# Designing a minibinder for stage V sporulation protein S

The binder covers a patch of bacterial stage V sporulation protein S formed by one face of a helix, the loop leading into it and a neighbouring strand. All structures and binding effects described here are computed predictions, not experimental measurements.

Target sequence: MDNEVLKVSGQSSPKLVAGAIASVVRRDGGVSVQAVGAGAVNQAVKAIAIARDYVAPNGIDLVSMPAFFKIDTDDGIKTGIRFFLEPRAPQP

Starting minibinder, 87 residues: SEEEEEEIEELLEELKKLQEKLQEVKEKIKEMKSSKNKEEMKKEIKKEMKKIQKEFEKLLDEVEHNPELAAIFWRLLLAFFKLQSQV

The two are predicted to dock like this:
Amino acid sequence: MDNEVLKVSGQSSPKLVAGAIASVVRRDGGVSVQAVGAGAVNQAVKAIAIARDYVAPNGIDLVSMPAFFKIDTDDGIKTGIRFFLEPRAPQP
Amino acid sequence: SEEEEEEIEELLEELKKLQEKLQEVKEKIKEMKSSKNKEEMKKEIKKEMKKIQKEFEKLLDEVEHNPELAAIFWRLLLAFFKLQSQV
Repeated sequence: MDNEVLKVSGQSSPKLVAGAIASVVRRDGGVSVQAVGAGAVNQAVKAIAIARDYVAPNGIDLVSMPAFFKIDTDDGIKTGIRFFLEPRAPQP
Repeated sequence: SEEEEEEIEELLEELKKLQEKLQEVKEKIKEMKSSKNKEEMKKEIKKEMKKIQKEFEKLLDEVEHNPELAAIFWRLLLAFFKLQSQV
């Protein structure tokens, strides 16, 4: 029901974030990725692309749905992007 | 095989060292938030975390195929990302 939220920064390694995405998706069936700012979004998108390769051998076709989110930070409320990642349903 | 068991134990020790480094960084972040030298400490913590990130990168290919090692690795990596987002 509640998916884990991976917080990505502009300093995050896309390969490592992708590995974490794959691990959580295999465990929970989905994950959310949260990014604030252009650099973080860049790393998140790269990580999502790599994660698709990591989970494809498991028969998982990972899809993402970005949405704007308000995020509480130490500097107040900021607008970020949250990517909702789920397996695409198998096709008949 | 004895060679595989030795390698696994070496990797476990490396993962334990990463866990210790994450705990140290966690404490440094707590100090940073109450410090007069916040920006200087933030810069130092970011530098240390970059080193830790590279250590995770080096271990990824070595641990991902062993379920027990991978579980520990991912748990630590998730903790690392949470800390990284605070800096």

The starting design meets the target with its second and third helices. Each trial makes one or more substitutions in the binder and is compared with the running best, which is initially the starting design.

Trial 1. W74K + F81W ranks worse. Both positions are on binder helix 3, where W74 lies over target G19, A20 and S23, and F81 against target L16, V17 and A20. The variant cannot be placed reliably, so its contacts are unknown. Trading a ring for a charged chain at 74 or enlarging the ring at 81 could each be responsible.

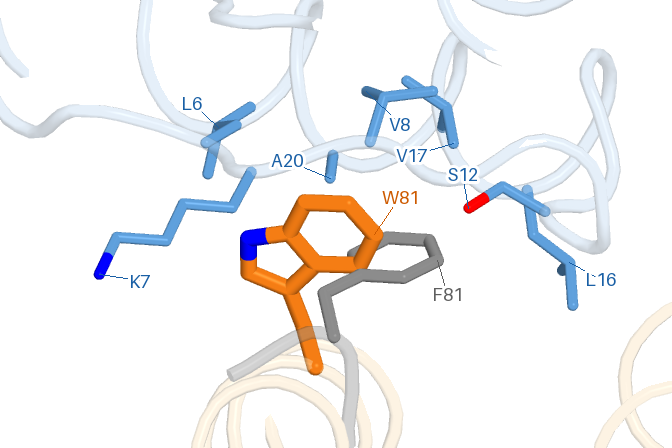
F81W beside target L16, V17 and A20, with the old side chain in gray, the new one in orange and target residues in blue. Dashes in these pictures mark polar contacts in a single prediction; the text follows the consensus of the predictions, so the two can differ.

Trial 2. With Q84E, the modelled interface deteriorates. Q84, near the end of helix 3, hydrogen-bonds to S12 in the target loop, while the variant's position on the target is uncertain. Glutamate has a similar shape but is charged and cannot donate a hydrogen bond, which may matter here.

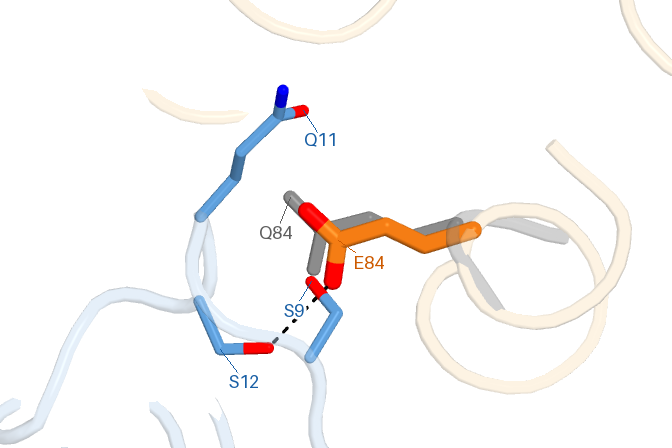
Q84E with target S9, Q11 and S12.

Trial 3. L77F + F81Y ranks worse. These residues, a turn apart on helix 3, both touch target L16. Both replacements are bulkier and might crowd it, but no dependable binding mode emerges and their effects cannot be separated.

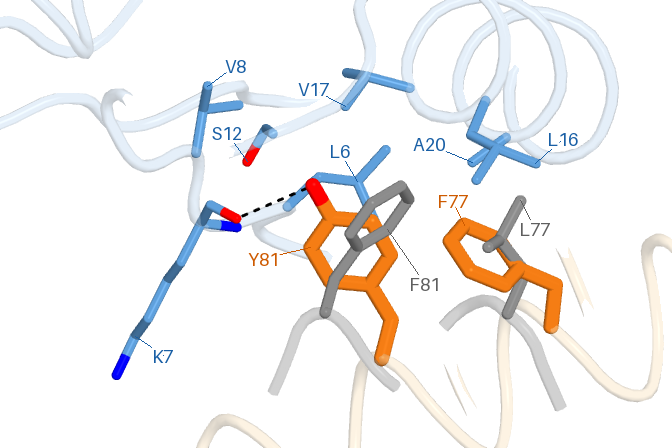
L77F + F81Y with target L16, V17 and A20.

Trial 4. E57K leaves the ranking about the same and is not kept. On helix 2, E57 hydrogen-bonds to target S13 and rests against S13 and L16. The lysine variant has no well-defined placement, so the contacts do not explain why reversing the charge makes so little difference.

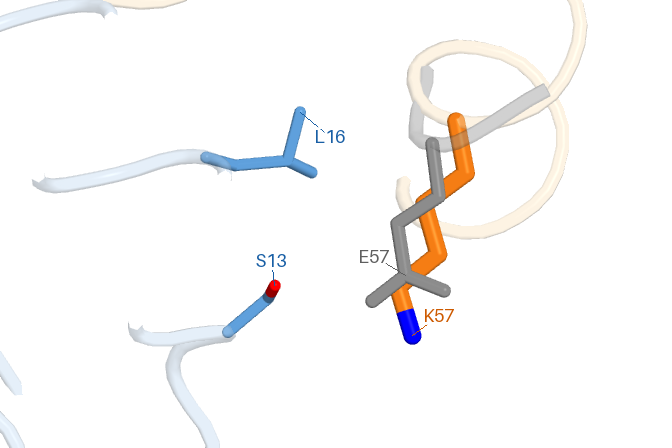
E57K with target S13 and L16.

Trial 5. The pair F56L + F81Y ranks worse. F56 reaches target L16 from helix 2, and F81 meets it from helix 3. Leucine offers less nonpolar surface and tyrosine adds a polar group. Either could weaken the predicted binding, and the resulting complex is too uncertain to show which.

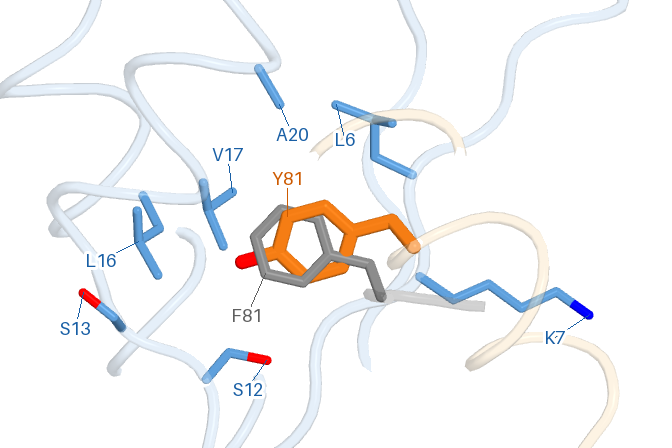
F81Y with target L16, V17 and A20.

Trial 6. F81Y alone also ranks worse. The only addition is a hydroxyl, yet the fit against target L16, V17 and A20 gives way to an uncertain arrangement. These nonpolar side chains probably offer the hydroxyl neither room nor a partner. F81Y may therefore account for some or all of the losses in trials 3 and 5.

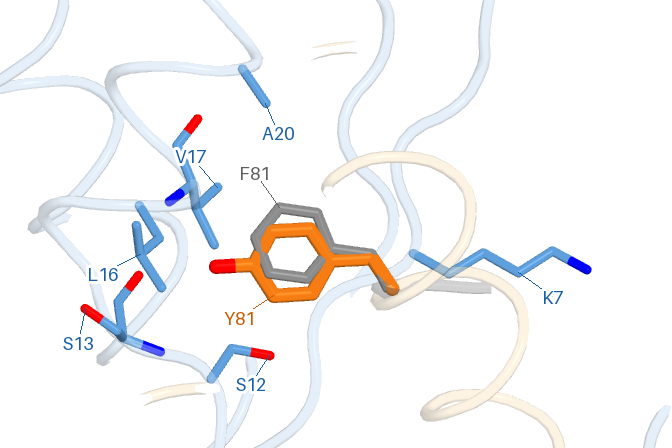
F81Y, laid onto the earlier design's pose, with target L16, V17 and A20.

Trial 7. With W74Y, the modelled interface improves greatly, and this design becomes the running best. Tyrosine covers the same target residues as tryptophan, G19, A20 and S23, so the contacts alone do not explain the gain. Such small residues leave a shallow surface on the helix, and a single ring with a polar tip plausibly fits it better than the broad indole.

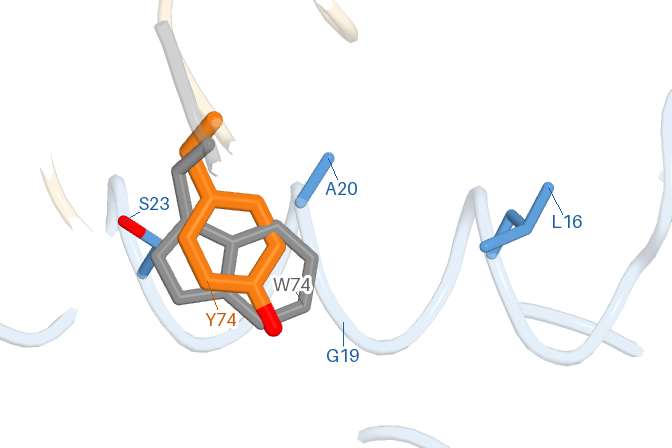
W74Y with target G19, A20 and S23.

Trial 8. E57P ranks far worse. Glutamate's hydrogen bond to target S13 and its contact with L16 give way to a complex that cannot be modelled reliably. Since lysine makes little difference here in trial 4, the likelier cause is proline distorting helix 2 rather than the loss of the acid.

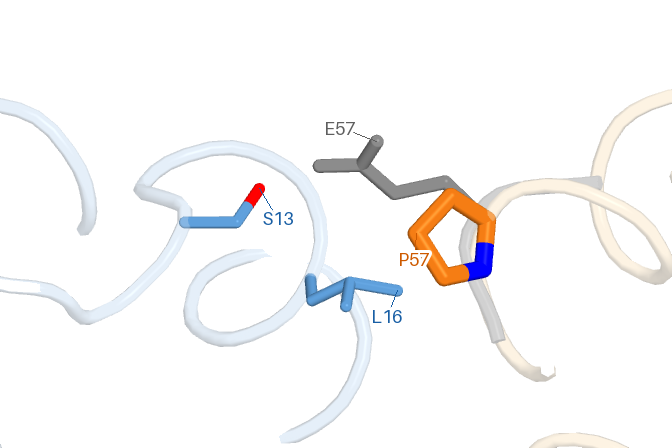
E57P with target S13 and L16.

Trial 9. F56Y + F73L makes the modelled interface deteriorate sharply. F56 on helix 2 lies against target L16, which F73 on helix 3 only grazes. The variant's contacts are unresolved. A hydroxyl beside the nonpolar L16 or the loss of the ring at 73 could be the cause.

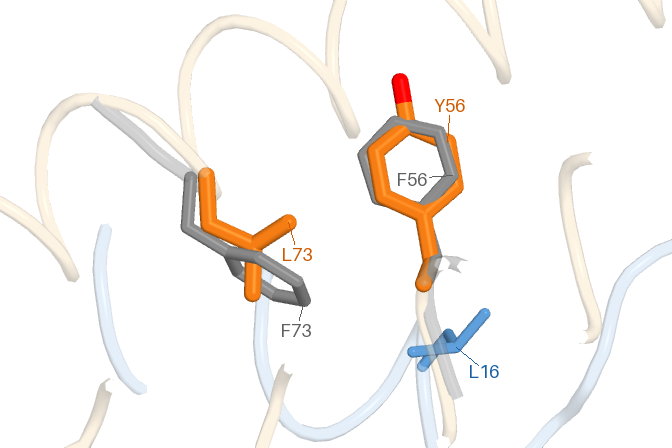
F56Y + F73L, laid onto the earlier design's pose, with target L16.

Trial 10. F73Q ranks far worse. The marginal contact between F73 and target L16 hardly explains a loss this large, and the glutamine variant finds no clear placement. The phenyl ring may instead support the binder's own helices, which would also fit trial 9.

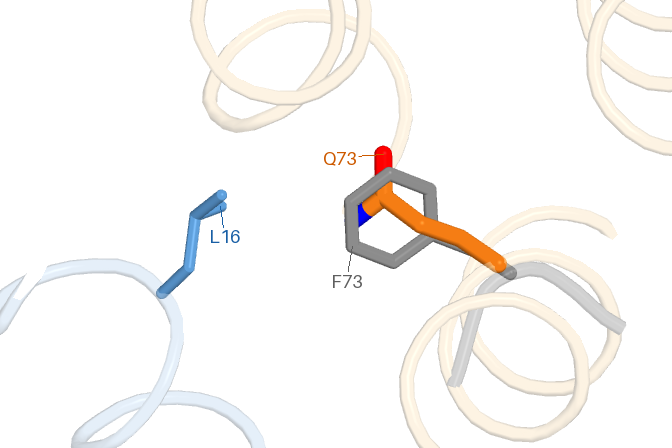
F73Q with target L16.

Trial 11. For Y74R + Q84L, the ranking is far worse. Arginine replaces the ring over target G19, A20 and S23 with a flexible, charged chain, and leucine cannot make glutamine's hydrogen bond to target S12. With two sites on helix 3 altered and no trustworthy complex, neither can be singled out.

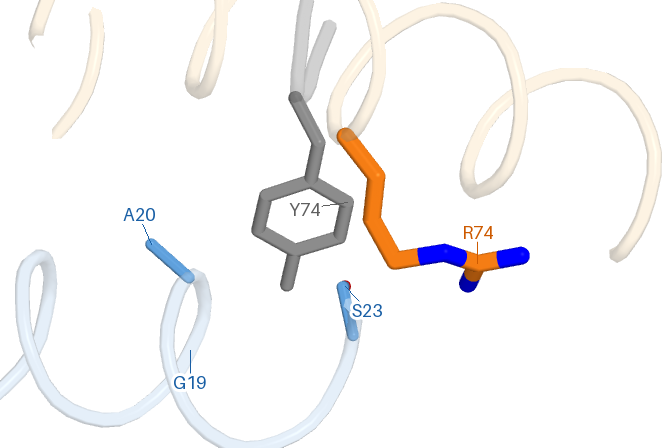
Y74R with target G19, A20 and S23.

Trial 12. Y74F + F81A ranks far worse. Position 74 keeps its ring but loses its hydroxyl, while 81 loses the ring that meets target L16, V17 and A20. How this variant sits is unclear. The gap at 81 could be enough to explain the result, so the value of the hydroxyl at 74 remains open.

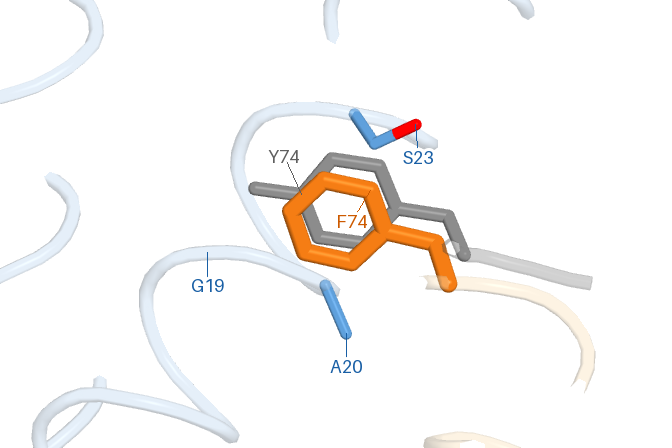
Y74F with target G19, A20 and S23.

Trial 13. E5K + K82D ranks better and is carried forward. Position 5, on helix 1, makes no lasting contact with the target before or after. K82 on helix 3 makes none either, but D82 forms a salt bridge with K7 on the target strand. Pairing opposite charges is a plausible source of the gain, although K82D is not tested alone.

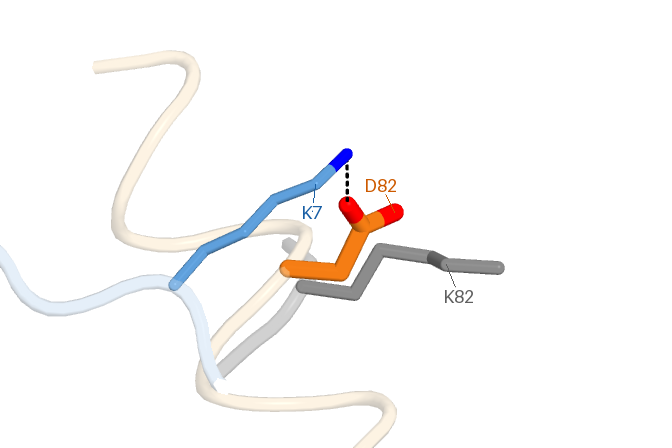
K82D with target K7.

Trial 14. With Y74H + Q84R, the modelled interface deteriorates greatly. In the running best, Y74 covers target G19, A20 and S23, while Q84 hydrogen-bonds to target S12 and the backbone of Q11. Histidine is smaller and more polar than tyrosine, and arginine is longer than glutamine and charged. Either could spoil the fit, and the variant's placement is unreliable.

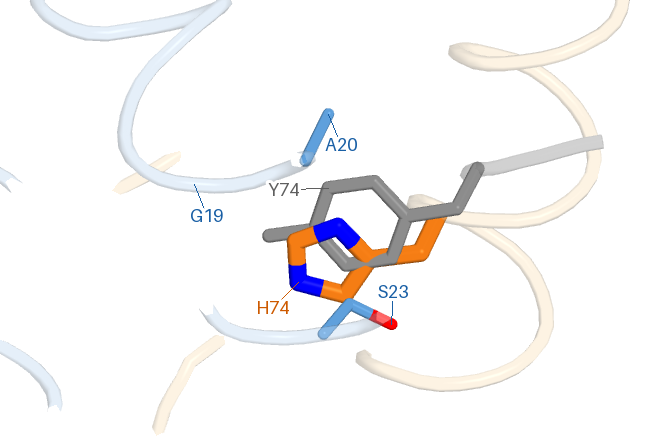
Y74H with target G19, A20 and S23.

Trial 15. A71D + L78I ranks better and becomes the running best. Both are on helix 3. Position 71 has no persistent target contact as alanine or aspartate, and I78 touches target E4 and L6 just as L78 does. Isoleucine's different branching may fit the strand more closely, but the contacts neither explain the gain nor show which substitution provides it.

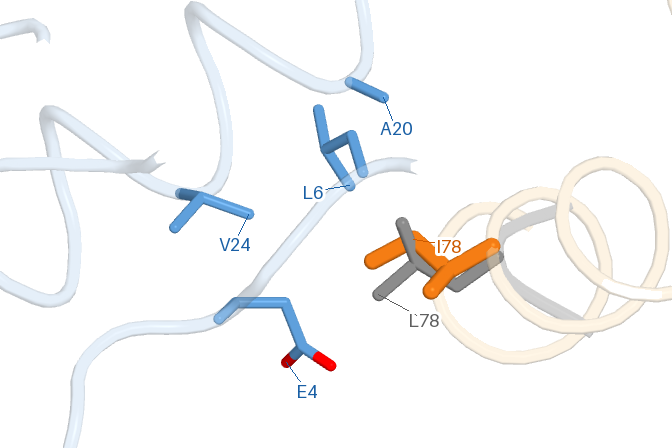
L78I with target E4, L6, A20 and V24.

Trial 16. The ranking is essentially unchanged by K17E, which is not kept. Neither residue at this helix 1 position engages the target consistently, which probably explains why the charge matters so little.

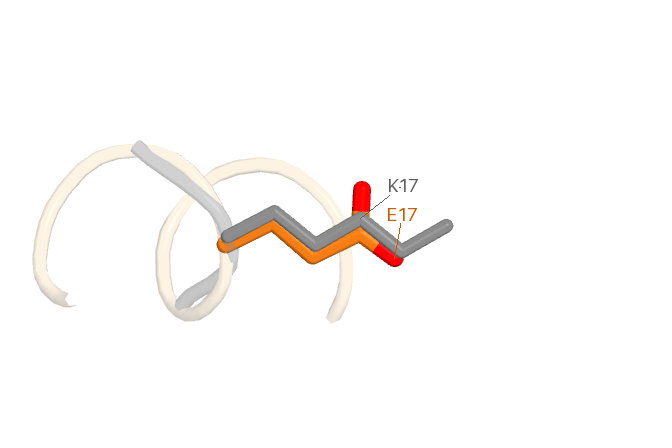
K17E, with no target residue close enough to be drawn.

Trial 17. Y74L ranks far worse. Leucine still touches target A20 and S23 and reaches V24, but it leaves G19. Farther along helix 3, binder Q84 also stops nestling against target S12. A branched side chain seems a poor replacement for a flat ring on this shallow surface and may shift the whole helix.

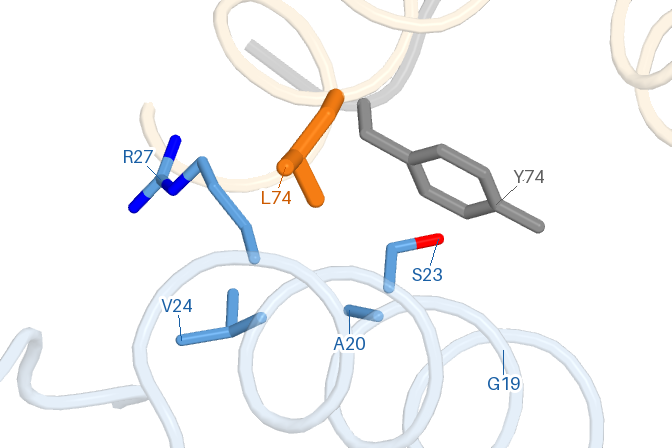
Y74L with target G19, A20, S23 and V24.

The best design overall comes from trial 15 and carries E5K + A71D + W74Y + L78I + K82D. It ranks far better than the start, and its interface is predicted with confidence.

Final sequence: SEEEKEEIEELLEELKKLQEKLQEVKEKIKEMKSSKNKEEMKKEIKKEMKKIQKEFEKLLDEVEHNPELADIFYRLLIAFFDLQSQV

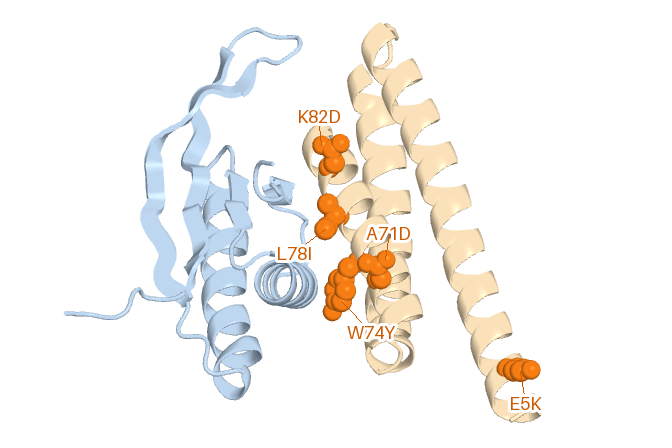
The whole final complex, with the target in pale blue, the binder in pale orange and side chains that differ from the start as orange spheres.

The predictions favor a nonpolar centre built around target L16, which binder F56, L77 and F81 all touch. Phenylalanine is preferred at 81, where even an added hydroxyl ranks worse. F73 is worth keeping despite its slight contact. Over target G19, A20 and S23, tyrosine at binder position 74 ranks far better than tryptophan or leucine.

Around this centre, the favored design meets the target loop with polar side chains. Binder Q53 hydrogen-bonds to the backbone of target Q11 and S13, binder E57 to S13, and binder Q84 to S12 and the Q11 backbone. Toward the strand, it places the nonpolar I78 against target E4 and L6 and the acidic D82 against target K7, though each is tested only with another substitution. Binder K33 also forms a salt bridge with target D74, a contact no trial probes.

The predictions argue against proline at binder position 57, glutamine at 73, glutamate at 84 and tyrosine at 81. Lysine, arginine, histidine and phenylalanine at 74, and the other replacements at 56, 73, 77, 81 and 84, appear only in pairs that rank worse, so the case against each is less certain.